# Substitutions in an antibody Fv modelled against ribosomal protein uL14

The starting design was an antibody Fv that sat on strands and an adjoining loop of large ribosomal subunit protein uL14 from Phytoplasma australiense. All structures and changes in binding described here were computed, and none was checked by experiment.

Target sequence: MIQKNSRLVVADNSGAKEVLVIGILGGTRRRYANIGDVVVVAVKSGSGGTVKKHDVLKGVIVRSKSGIRHENGSYIKFYDNALVLLKEDLSIIGTRIFGPVVRELGKKFSKIVSLAQLVL

Starting design: VH: EVQLVESGGGLVQPGRSLRLSCTASGFTFSDFDMDWVRQAPGKGLEWVAEIDLKFFDSHTEYAESVKGRFTISRDDSKSIVYLQMNSLRTEDTALYYCTRQVNVYQGWLAYRYMAVWGKGTTVTVSS VL: DIQMTQSPSSVSASVGDRVTITCRASQSIGSYLNWYQQKPGKAPKLLIYKASTLASGVPSRFSGSGSGTDFTLTISSLQPEDFASYFCQQTQSDKPTFGGGTKVEME

Modelled complex:
């Protein structure tokens, strides 16, 4: 389960590689987050570029080890916890998405689904 | 009052080791990144090493000129940052400053600078 | 690593003069540039961060400009206390390198 102080890999080409969750957005008193949720993160490492170590910004979870149940009832889990970094207006910072995402993300994050190489 | 006090400098022969200490007071030490910056006599400033606060796993970074020879570490319970200097060379001769790094945010972007400096401790490496 | 080239290495100036110091980065650093002042025998002191933002307590005769690779520190009317060395520093990378410095001397 993804919570405050969870480590996530960055699934985009924004320049960040690993982040730490410092807050969970949405709803009352949320302790846990999953695929499709927006979190506030601090960048722990990166290769440079637009997003750098120490930056604090938002991201949407695109993969989790906990997984999700699809609308058709099937269940999917991932081997990692990953997010895509967002600007203040919730648009993506990067131009490429790494690894698979789920189709349900398209309801709020259609750009992520359109850029992903594999949609499950 | 915010203070950084360096110690442990001295005269040493090439190939020997020294450990520098920097004692911090007047602020919550564990909330800040800490750096070492050196200045050879009559020369400019050279960044040496940085250690992140514990929230960032106390990650370290080094200048290429010292990588593999110097080790930065911190003890948050004592408010001390250390610089272990091994295999010292004559070009390591300098005044060594301890600095406190800060972040200032504009939106999500972190702008960083060295806000507080100590007086420095002198290291002289000569035969 | 990002190299920072300062020029000139020294300048002789009189009180009241306009002094301009330049700093060039080996690659784009956006606005991730700081300026420090160092008086003889003292530790450096921050003047400017984010290329153009004055640090608290710094007189308005100091100004910074530039972005990308080319940056300038200007002292509009030099005062006796401004005779010092000035250093730029980039913070775009995790290895915050300094320029070689510029000494501003009385003459």
């Amino acid at each position: 389960m993804i919570q405050k102080n969870s480590r996530l890999v960055v699934a985009d080409n924004s320049g960040a590689k690993e982040v730490l969750v410092i807050g969970i957005l949405g709803g009352t008193r949320r302790r846990y987050a999953n695929i499709g949720d927006v979190v506030v993160v601090a960048v722990k490492s990166g290769s440079g570029g637009t997003v750098k170590k120490h930056d604090v910004l938002k991201g949407v979870i695109v993969r989790s080890k906990s997984g999700i149940r699809h609308e058709n009832g099937s269940y999917i889990k991932f081997y990692d916890n990953a997010l895509v970094l967002l600007k203040e207006d919730l648009s993506i910072i990067g131009t490429r998405i790494f690894g698979p995402v789920v189709r349900e993300l398209g309801k709020k994050f259609s750009k992520i689904v359109s850029l992903a190489q594999l949609v499950l | 009052e915010v203070q950084l006090v360096e110690s442990g400098g001295g005269l040493v022969q090439p190939g020997r080791s020294l450990r520098l200490s920097c004692t911090a007071s007047g602020f919550t030490f564990s909330d800040f990144d800490m750096d070492w910056v050196r200045q050879a006599p009559g020369k400019g400033l050279e960044w040496v090493a940085e250690i992140d606060l514990k929230f960032f796993d106390s990650h370290t970074e080094y200048a290429e000129s010292v990588k593999g020879r110097f080790t930065i570490s911190r003890d948050d319970s004592k408010s001390i940052v250390y610089l272990q200097m091994n295999s010292l060379r004559t070009e390591d001769t300098a005044l060594y400053y301890c600095t406190r790094q800060v972040n200032v945010y504009q939106g999500w972007l972190a702008y960083r600078y060295m806000a507080v400096w100590g007086k420095g401790t002198t290291v002289t490496v000569s035969s | 690593d990002i190299q920072m080239t300062q020029s000139p290495s020294s300048v002789s100036a009189s009180v009241g003069d306009r002094v301009t110091i330049t700093c060039r980065a080996s690659q784009s650093i956006g606005s991730y540039l700081n300026w420090y002042q160092q008086k003889p025998g003292k530790a450096p002191k921050l003047l400017i961060y984010k290329a153009s933002t004055l640090a608290s307590g710094v007189p308005s005769r100091f100004s910074g400009s530039g972005s990308g690779t080319d940056f300038t520190l200007t002292i509009s009317s030099l005062q006796p206390e401004d005779f010092a060395s000035y250093f730029c520093q980039q913070t775009q990378s995790d290895k915050p390198t300094f320029g070689g410095g510029t000494k501003v001397e009385m003459e």

Numbering is sequential along each chain. Binder residues are marked VH or VL, and all others belong to the target.

In CDR-H2, VH Phe55 lay against Leu20 and Ile22, and VH Phe56 against Ala42, Lys44 and His54. Salt bridges joined VH Asp52 to Lys53 and VH Asp57 to Arg7 and Lys44. CDR-H3 followed the stretch from Thr50 to Leu57 through VH Tyr105, VH Trp108, VH Ala110 and VH Arg112. VH Asp33 hydrogen-bonded to His54, while VL Tyr32 and VL Gln92 rested against Lys52.

Each mutant was made from, and compared with, the best design so far, termed the incumbent.

## 1. VH W108R

The VH W108R substitution did not appreciably alter predicted affinity, and it was not retained. Tryptophan had covered Thr50, Val51, Asp55 and Leu57. Arginine kept the Leu57 contact and a backbone hydrogen bond with Val56, formed a salt bridge with Asp55 and bonded to the Thr50 backbone. These polar gains may have offset both the reduced packing and the loss of a bond from the VH Ala110 backbone to Asp55.

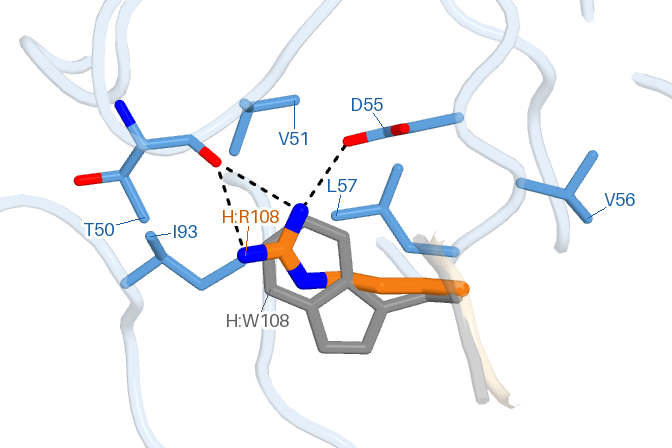
VH W108R, with the old side chain in gray, the new one in orange, and target residues including Thr50, Asp55 and Leu57 in blue. Each close-up shows one of several predicted models, with close polar atoms joined by dashes; some don't hold up in repeat predictions, and the text doesn't count them.

## 2. VH D52Y

In the VH D52Y mutant, predicted recognition of the target was intact but no better, so the incumbent stood. Tyrosine replaced the salt bridge to Lys53 with a hydrogen bond and lay against Lys53 and His54. Among other adjustments, VH Glu61 paired with Lys53, perhaps compensating for the charge removed, and VH Phe55 left Leu20.

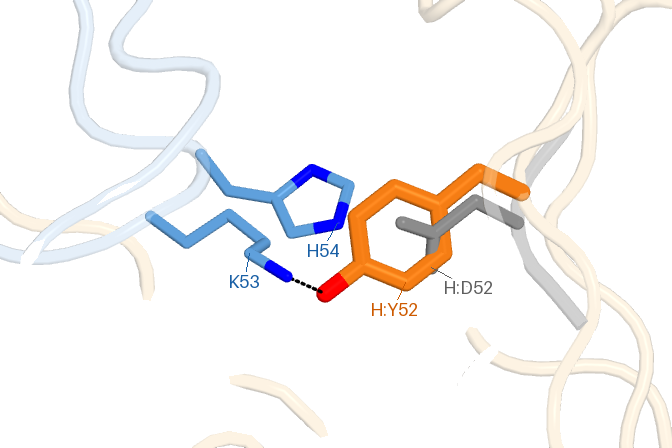
VH D52Y beside target Lys53 and His54.

## 3. VH Y105R

VH Y105R was a probable impairment to modelled binding and was set aside. Tyrosine had hydrogen-bonded to the His54 backbone while resting on Val56, whereas arginine could not be placed reliably. A flexible, charged chain was presumably a poor replacement for a ring that offered a nonpolar face and held its hydroxyl in position.

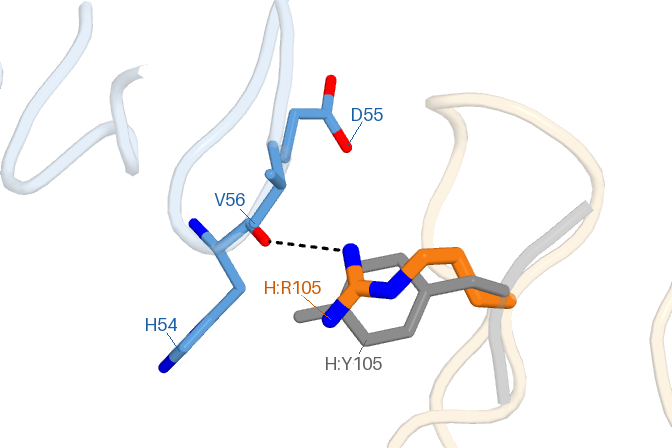
VH Y105R with target His54, Asp55 and Val56.

## 4. VL A55S

With VL A55S introduced, computed affinity held steady, and the incumbent was unchanged. Neither alanine nor serine at this CDR-L2 position made lasting contact with the target, so the added hydroxyl apparently had nothing to engage.

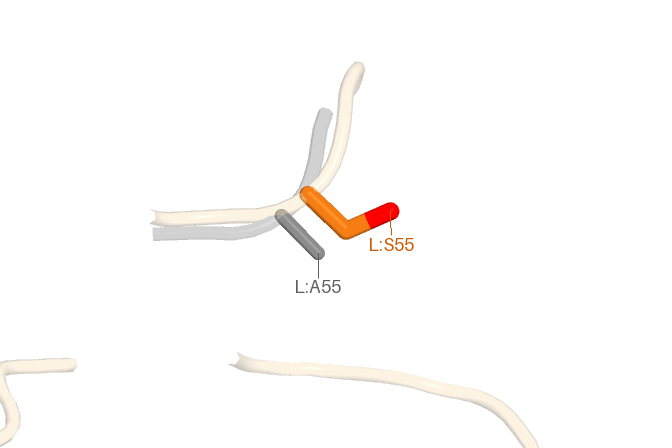
VL A55S, with no target residue near enough to be drawn.

## 5. VH A110S

Carrying VH A110S, the modelled complex appeared as stable as the incumbent, and alanine was kept. Serine preserved the packing against His54 and the backbone bond to Asp55, and its backbone also reached Lys52. VL Asp94 gained a salt bridge with Lys53 and VL Gln92 a bond to the Gly49 backbone, while VH Arg112 lost its packing against His54. The extra polar contacts brought no evident benefit.

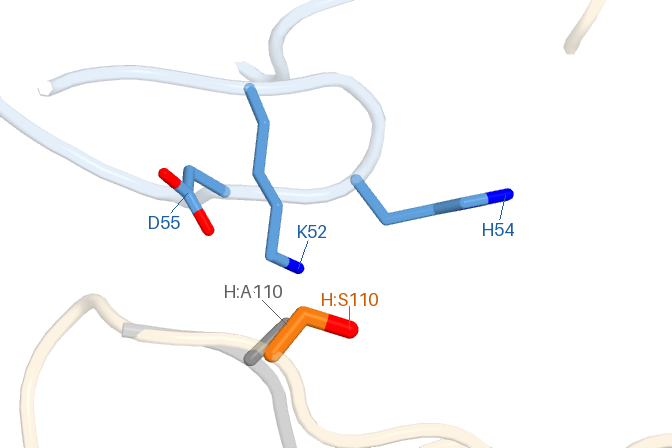
VH A110S near target Lys52, His54 and Asp55.

## 6. VH F56Y

The VH F56Y substitution increased predicted affinity, and this mutant became the incumbent. Tyrosine stayed against Lys44 and His54 but lacked the contact that phenylalanine had made with Ala42, and VH Asp33 lost its hydrogen bond to His54. The new hydroxyl had no identified partner, and the contacts did not explain the gain.

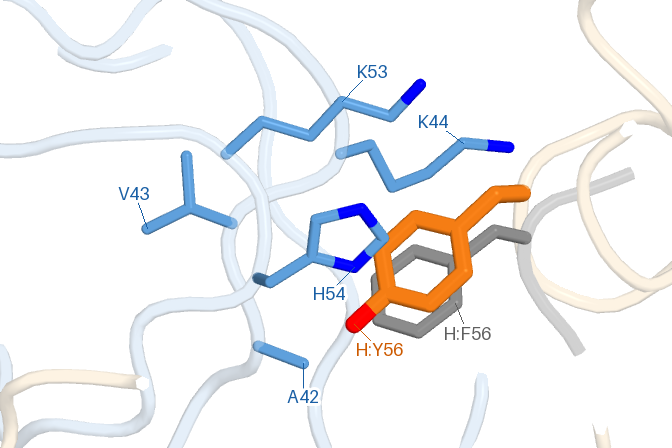
VH F56Y among target residues including Ala42, Lys44 and His54.

## 7. VH N103Q with VL T91S and VL Q92Y

In the mutant combining VH N103Q, VL T91S and VL Q92Y, predicted recognition was poorer, and the set was discarded. VH residue 103 only grazed His54 in either form. In CDR-L3, VL Thr91 and VL Gln92 had made backbone hydrogen bonds to Lys52; these disappeared, although VL Tyr92 still leaned on the lysine. That loss may have outweighed gains elsewhere, including a salt bridge from VH Glu50 to Lys53, but this mutant could not single out a substitution.

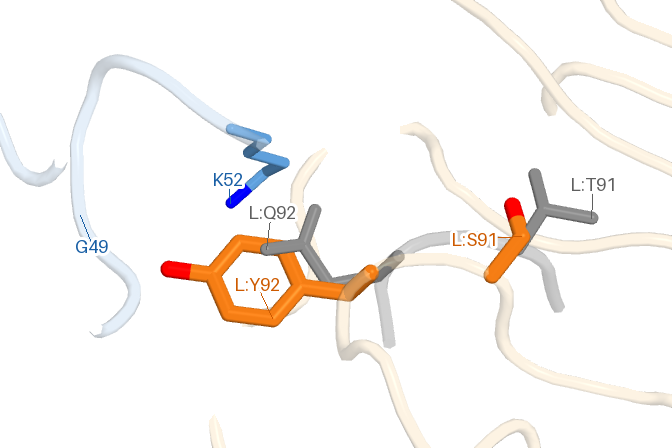
VL Q92Y and VL T91S with target Gly49 and Lys52.

## 8. VL Q92D

VL Q92D probably impaired binding in the model, so glutamine remained. Aspartate formed a salt bridge with Lys52 but gave up the packing and backbone hydrogen bond that glutamine had made there. VH Arg112 also lost its bond to His54, although VH Asp33 regained its own. Charged groups must shed water to pair, and the bridge may not have repaid that cost and the lost contacts.

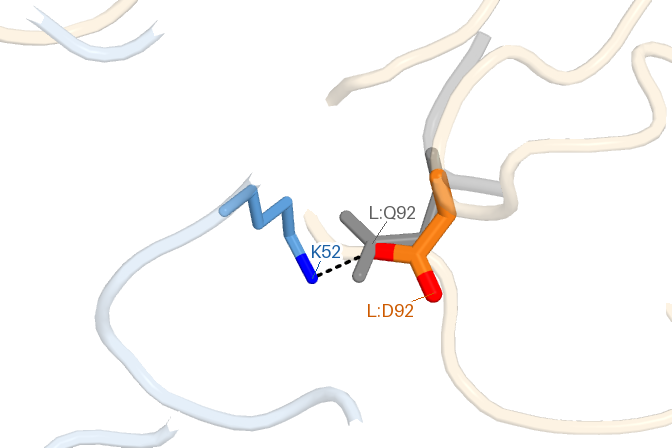
VL Q92D beside target Lys52.

## 9. VH Y105N

With VH Y105N introduced, predicted affinity fell, and tyrosine was retained. The shorter asparagine only brushed His54 and Val56, losing both the hydrogen bond and the packing. Bonds from VH Arg112 to His54 and from VL Gln92 to Lys52 also lapsed. Together with the arginine result, this suggested that the site favored the reach and flat surface of tyrosine over polarity alone.

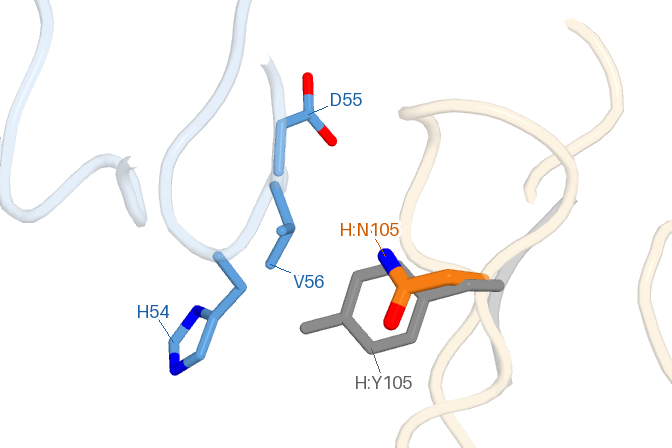
VH Y105N with target His54, Asp55 and Val56.

## 10. VH L109K

Carrying VH L109K, the modelled complex appeared far more stable than the incumbent, which it replaced. Leucine in this CDR-H3 position had scarcely reached Asp55, whereas lysine hydrogen-bonded to the Thr50 backbone, with no other contacts changing. A long side chain ending in a positive charge plausibly suited a surface presenting a backbone carbonyl near an aspartate.

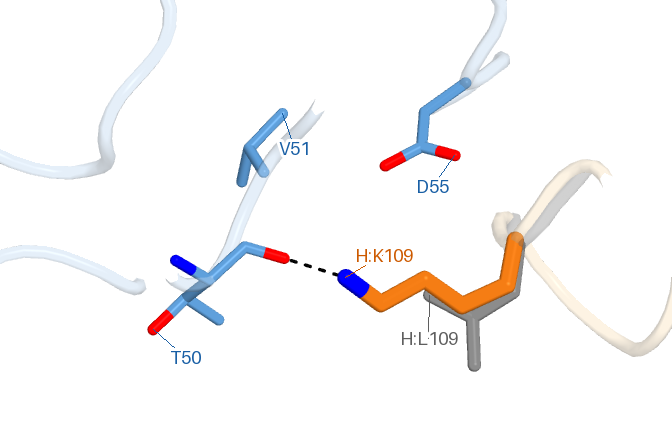
VH L109K near target Thr50, Val51 and Asp55.

## 11. VH N103Q

On its own, VH N103Q left predicted affinity essentially unaltered and was not adopted. The longer glutamine settled against His54, and VH Asp33 and VH Tyr56 gained hydrogen bonds to the same residue. In exchange, VH Lys109 lost its bond to Thr50 and VH Trp108 its contact with Ile93. Although the background differed, this result pointed to the VL substitutions as the likelier cause of the decline in mutant 7.

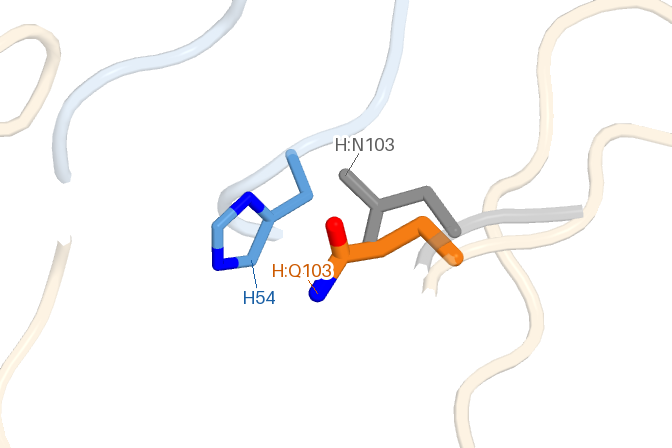
VH N103Q beside target His54.

## 12. VH Y56F

In the VH Y56F revertant, computed recognition was intact, and tyrosine stayed in the incumbent. Phenylalanine touched Leu20, Ala42, Val43 and Lys53 as well as Lys44 and His54, yet the broader footprint brought no advantage. The preference for tyrosine in mutant 6 did not recur with VH Lys109 present, so any benefit of the hydroxyl seemed to depend on context.

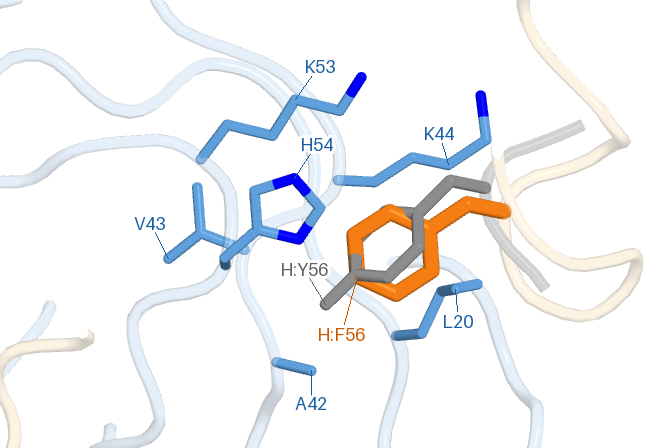
VH Y56F with target Leu20, Ala42, Val43, Lys44, Lys53 and His54.

## 13. VH Y113F

VH Y113F probably made no difference to modelled binding and was not carried forward. Neither ring at this CDR-H3 position engaged the target steadily. Hydrogen bonds appeared from VH Asp33 to His54 and from the VL Thr91 backbone to Lys52, without evident effect.

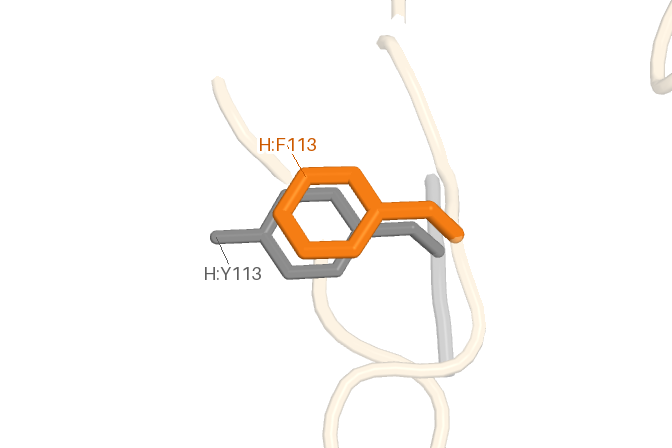
VH Y113F, with no target residue close enough to be shown.

## 14. VH L53D, VH K109L and VH R112E

With VH L53D, VH K109L and VH R112E introduced, predicted affinity fell sharply, and the incumbent stood. VH residue 53 had no stable target contact in either form. VH Leu109 lost the bond to the Thr50 backbone, and VH Glu112 paired with Lys52 in place of the hydrogen bond and packing that arginine had made with His54. Mutant 10 made removal of the lysine a likely contributor, but the effects of the other substitutions remained unresolved.

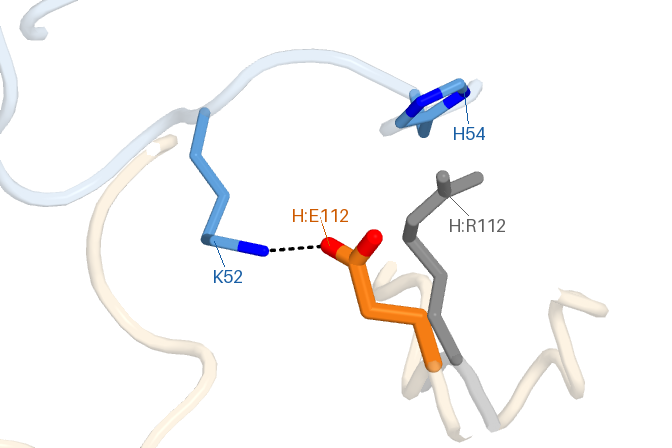
VH R112E with target Lys52 and His54.

## 15. VH K54E, VH F55M and VH W108Y

Carrying VH K54E, VH F55M and VH W108Y, the modelled complex appeared more stable, and this mutant became the incumbent. VH Tyr108 kept the contacts that tryptophan had made with Asp55, Val56, Leu57 and Ile93, and added Val51. VH Met55 retained Leu20 but not Ile22 or Ala42. VH residue 54 made no persistent contact before or after, although a negative charge might have suited the basic surface facing CDR-H2. The gain could be assigned only to the combination.

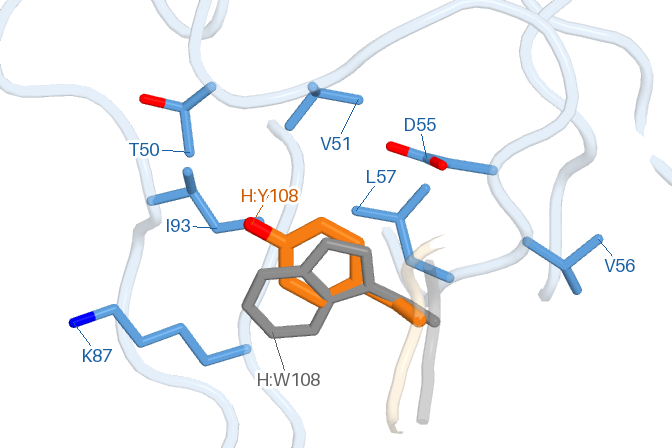
VH W108Y among target residues including Val51, Asp55, Val56, Leu57 and Ile93.

## 16. VH K109L and VH A110N with VL Y32N

Together, VH K109L, VH A110N and VL Y32N greatly decreased predicted affinity and were rejected. In the incumbent, VH Lys109 had both bonded to the Thr50 backbone and formed a salt bridge with Asp55; leucine did neither. VH Asn110 and VL Asn32 preserved their predecessors' contacts, but the Fv shifted on the target and VH Tyr108 came away from Val51, Asp55 and Ile93. Loss of the lysine again seemed a likely factor, though its share could not be separated.

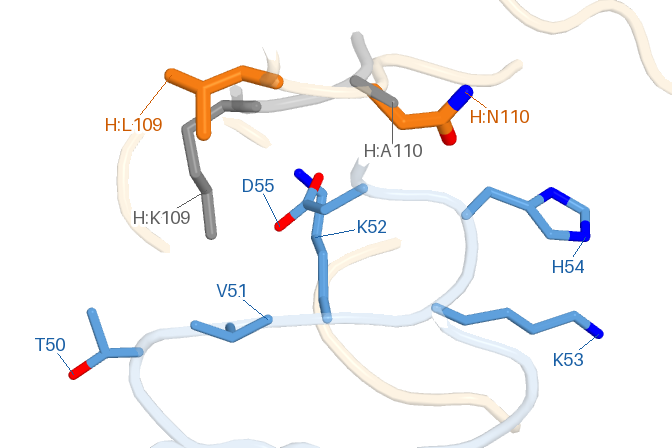
VH A110N and VH K109L along the target segment from Thr50 to Asp55.

## 17. VH D52S

In the VH D52S mutant, predicted recognition was intact but not improved, and aspartate was kept. Serine replaced the salt bridge to Lys53 with a hydrogen bond. VH Asp33 and VH Arg112 gained bonds to His54, while VH Tyr108 lost Val51. As with tyrosine at this position, a neutral hydrogen-bonding partner appeared sufficient for Lys53.

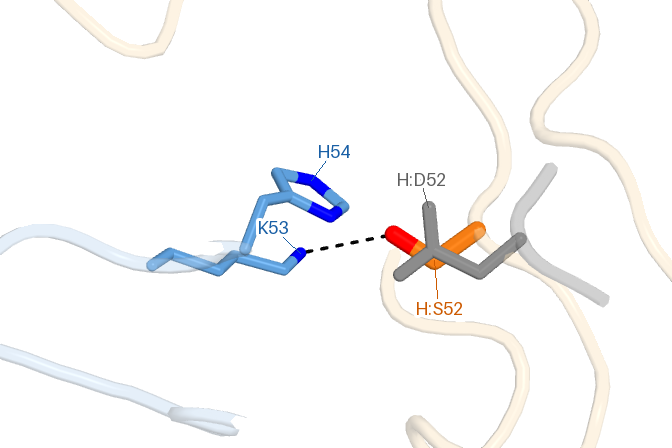
VH D52S beside target Lys53 and His54.

## The resulting design and what the predictions favored

The best design was mutant 15, which carried VH K54E, F55M, F56Y, W108Y and L109K with an unchanged VL. It was predicted to bind far better than the starting design, and its interface was modelled with confidence.

Final sequence: VH: EVQLVESGGGLVQPGRSLRLSCTASGFTFSDFDMDWVRQAPGKGLEWVAEIDLEMYDSHTEYAESVKGRFTISRDDSKSIVYLQMNSLRTEDTALYYCTRQVNVYQGYKAYRYMAVWGKGTTVTVSS VL: DIQMTQSPSSVSASVGDRVTITCRASQSIGSYLNWYQQKPGKAPKLLIYKASTLASGVPSRFSGSGSGTDFTLTISSLQPEDFASYFCQQTQSDKPTFGGGTKVEME

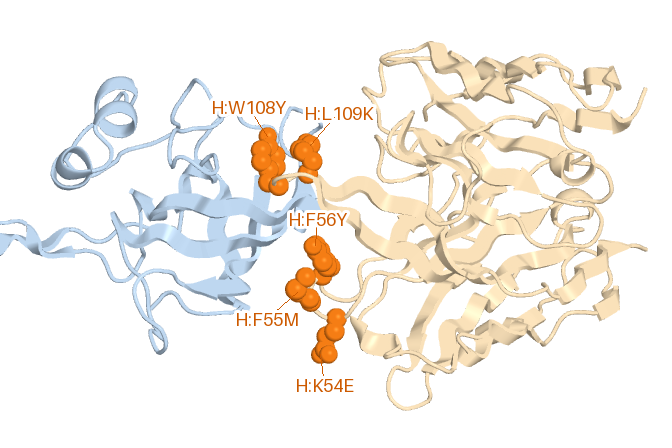
The whole final complex, with the target in pale blue, the binder in pale orange and side chains that differ from the start as orange spheres.

The predictions favored a binder whose CDR-H3 followed the target from Thr50 to Leu57. The clearest preferences were for lysine at VH 109, within reach of the Thr50 backbone and Asp55, and tyrosine at VH 105, spanning the His54 backbone and Val56. VH 108 accommodated tryptophan, arginine or, in combination, tyrosine, all large side chains that lay against Leu57 and preserved the backbone bond with Val56. Alanine and serine, both small, served equally at VH 110.

In CDR-H2, the favored arrangement placed a hydrophobic residue at VH 55 against Leu20, an aromatic ring at VH 56 against Lys44, and a hydrogen-bonding group at VH 52 toward Lys53. VH Asp57 paired with Arg7 and Lys44 but was never varied. In VL, the favored design kept VL Tyr32 and VL Gln92 against Lys52.

The predictions argued against leucine at VH 109, arginine or asparagine at VH 105, and CDR-L3 substitutions that sacrificed backbone bonding to Lys52. Charge reversal at VH Arg112 was suspect, though tested only in combination. Despite the many basic residues at this site, a new salt bridge to Lys52 or Lys53 did not by itself signal better predicted binding, and the models favored keeping the established packing and backbone hydrogen bonds.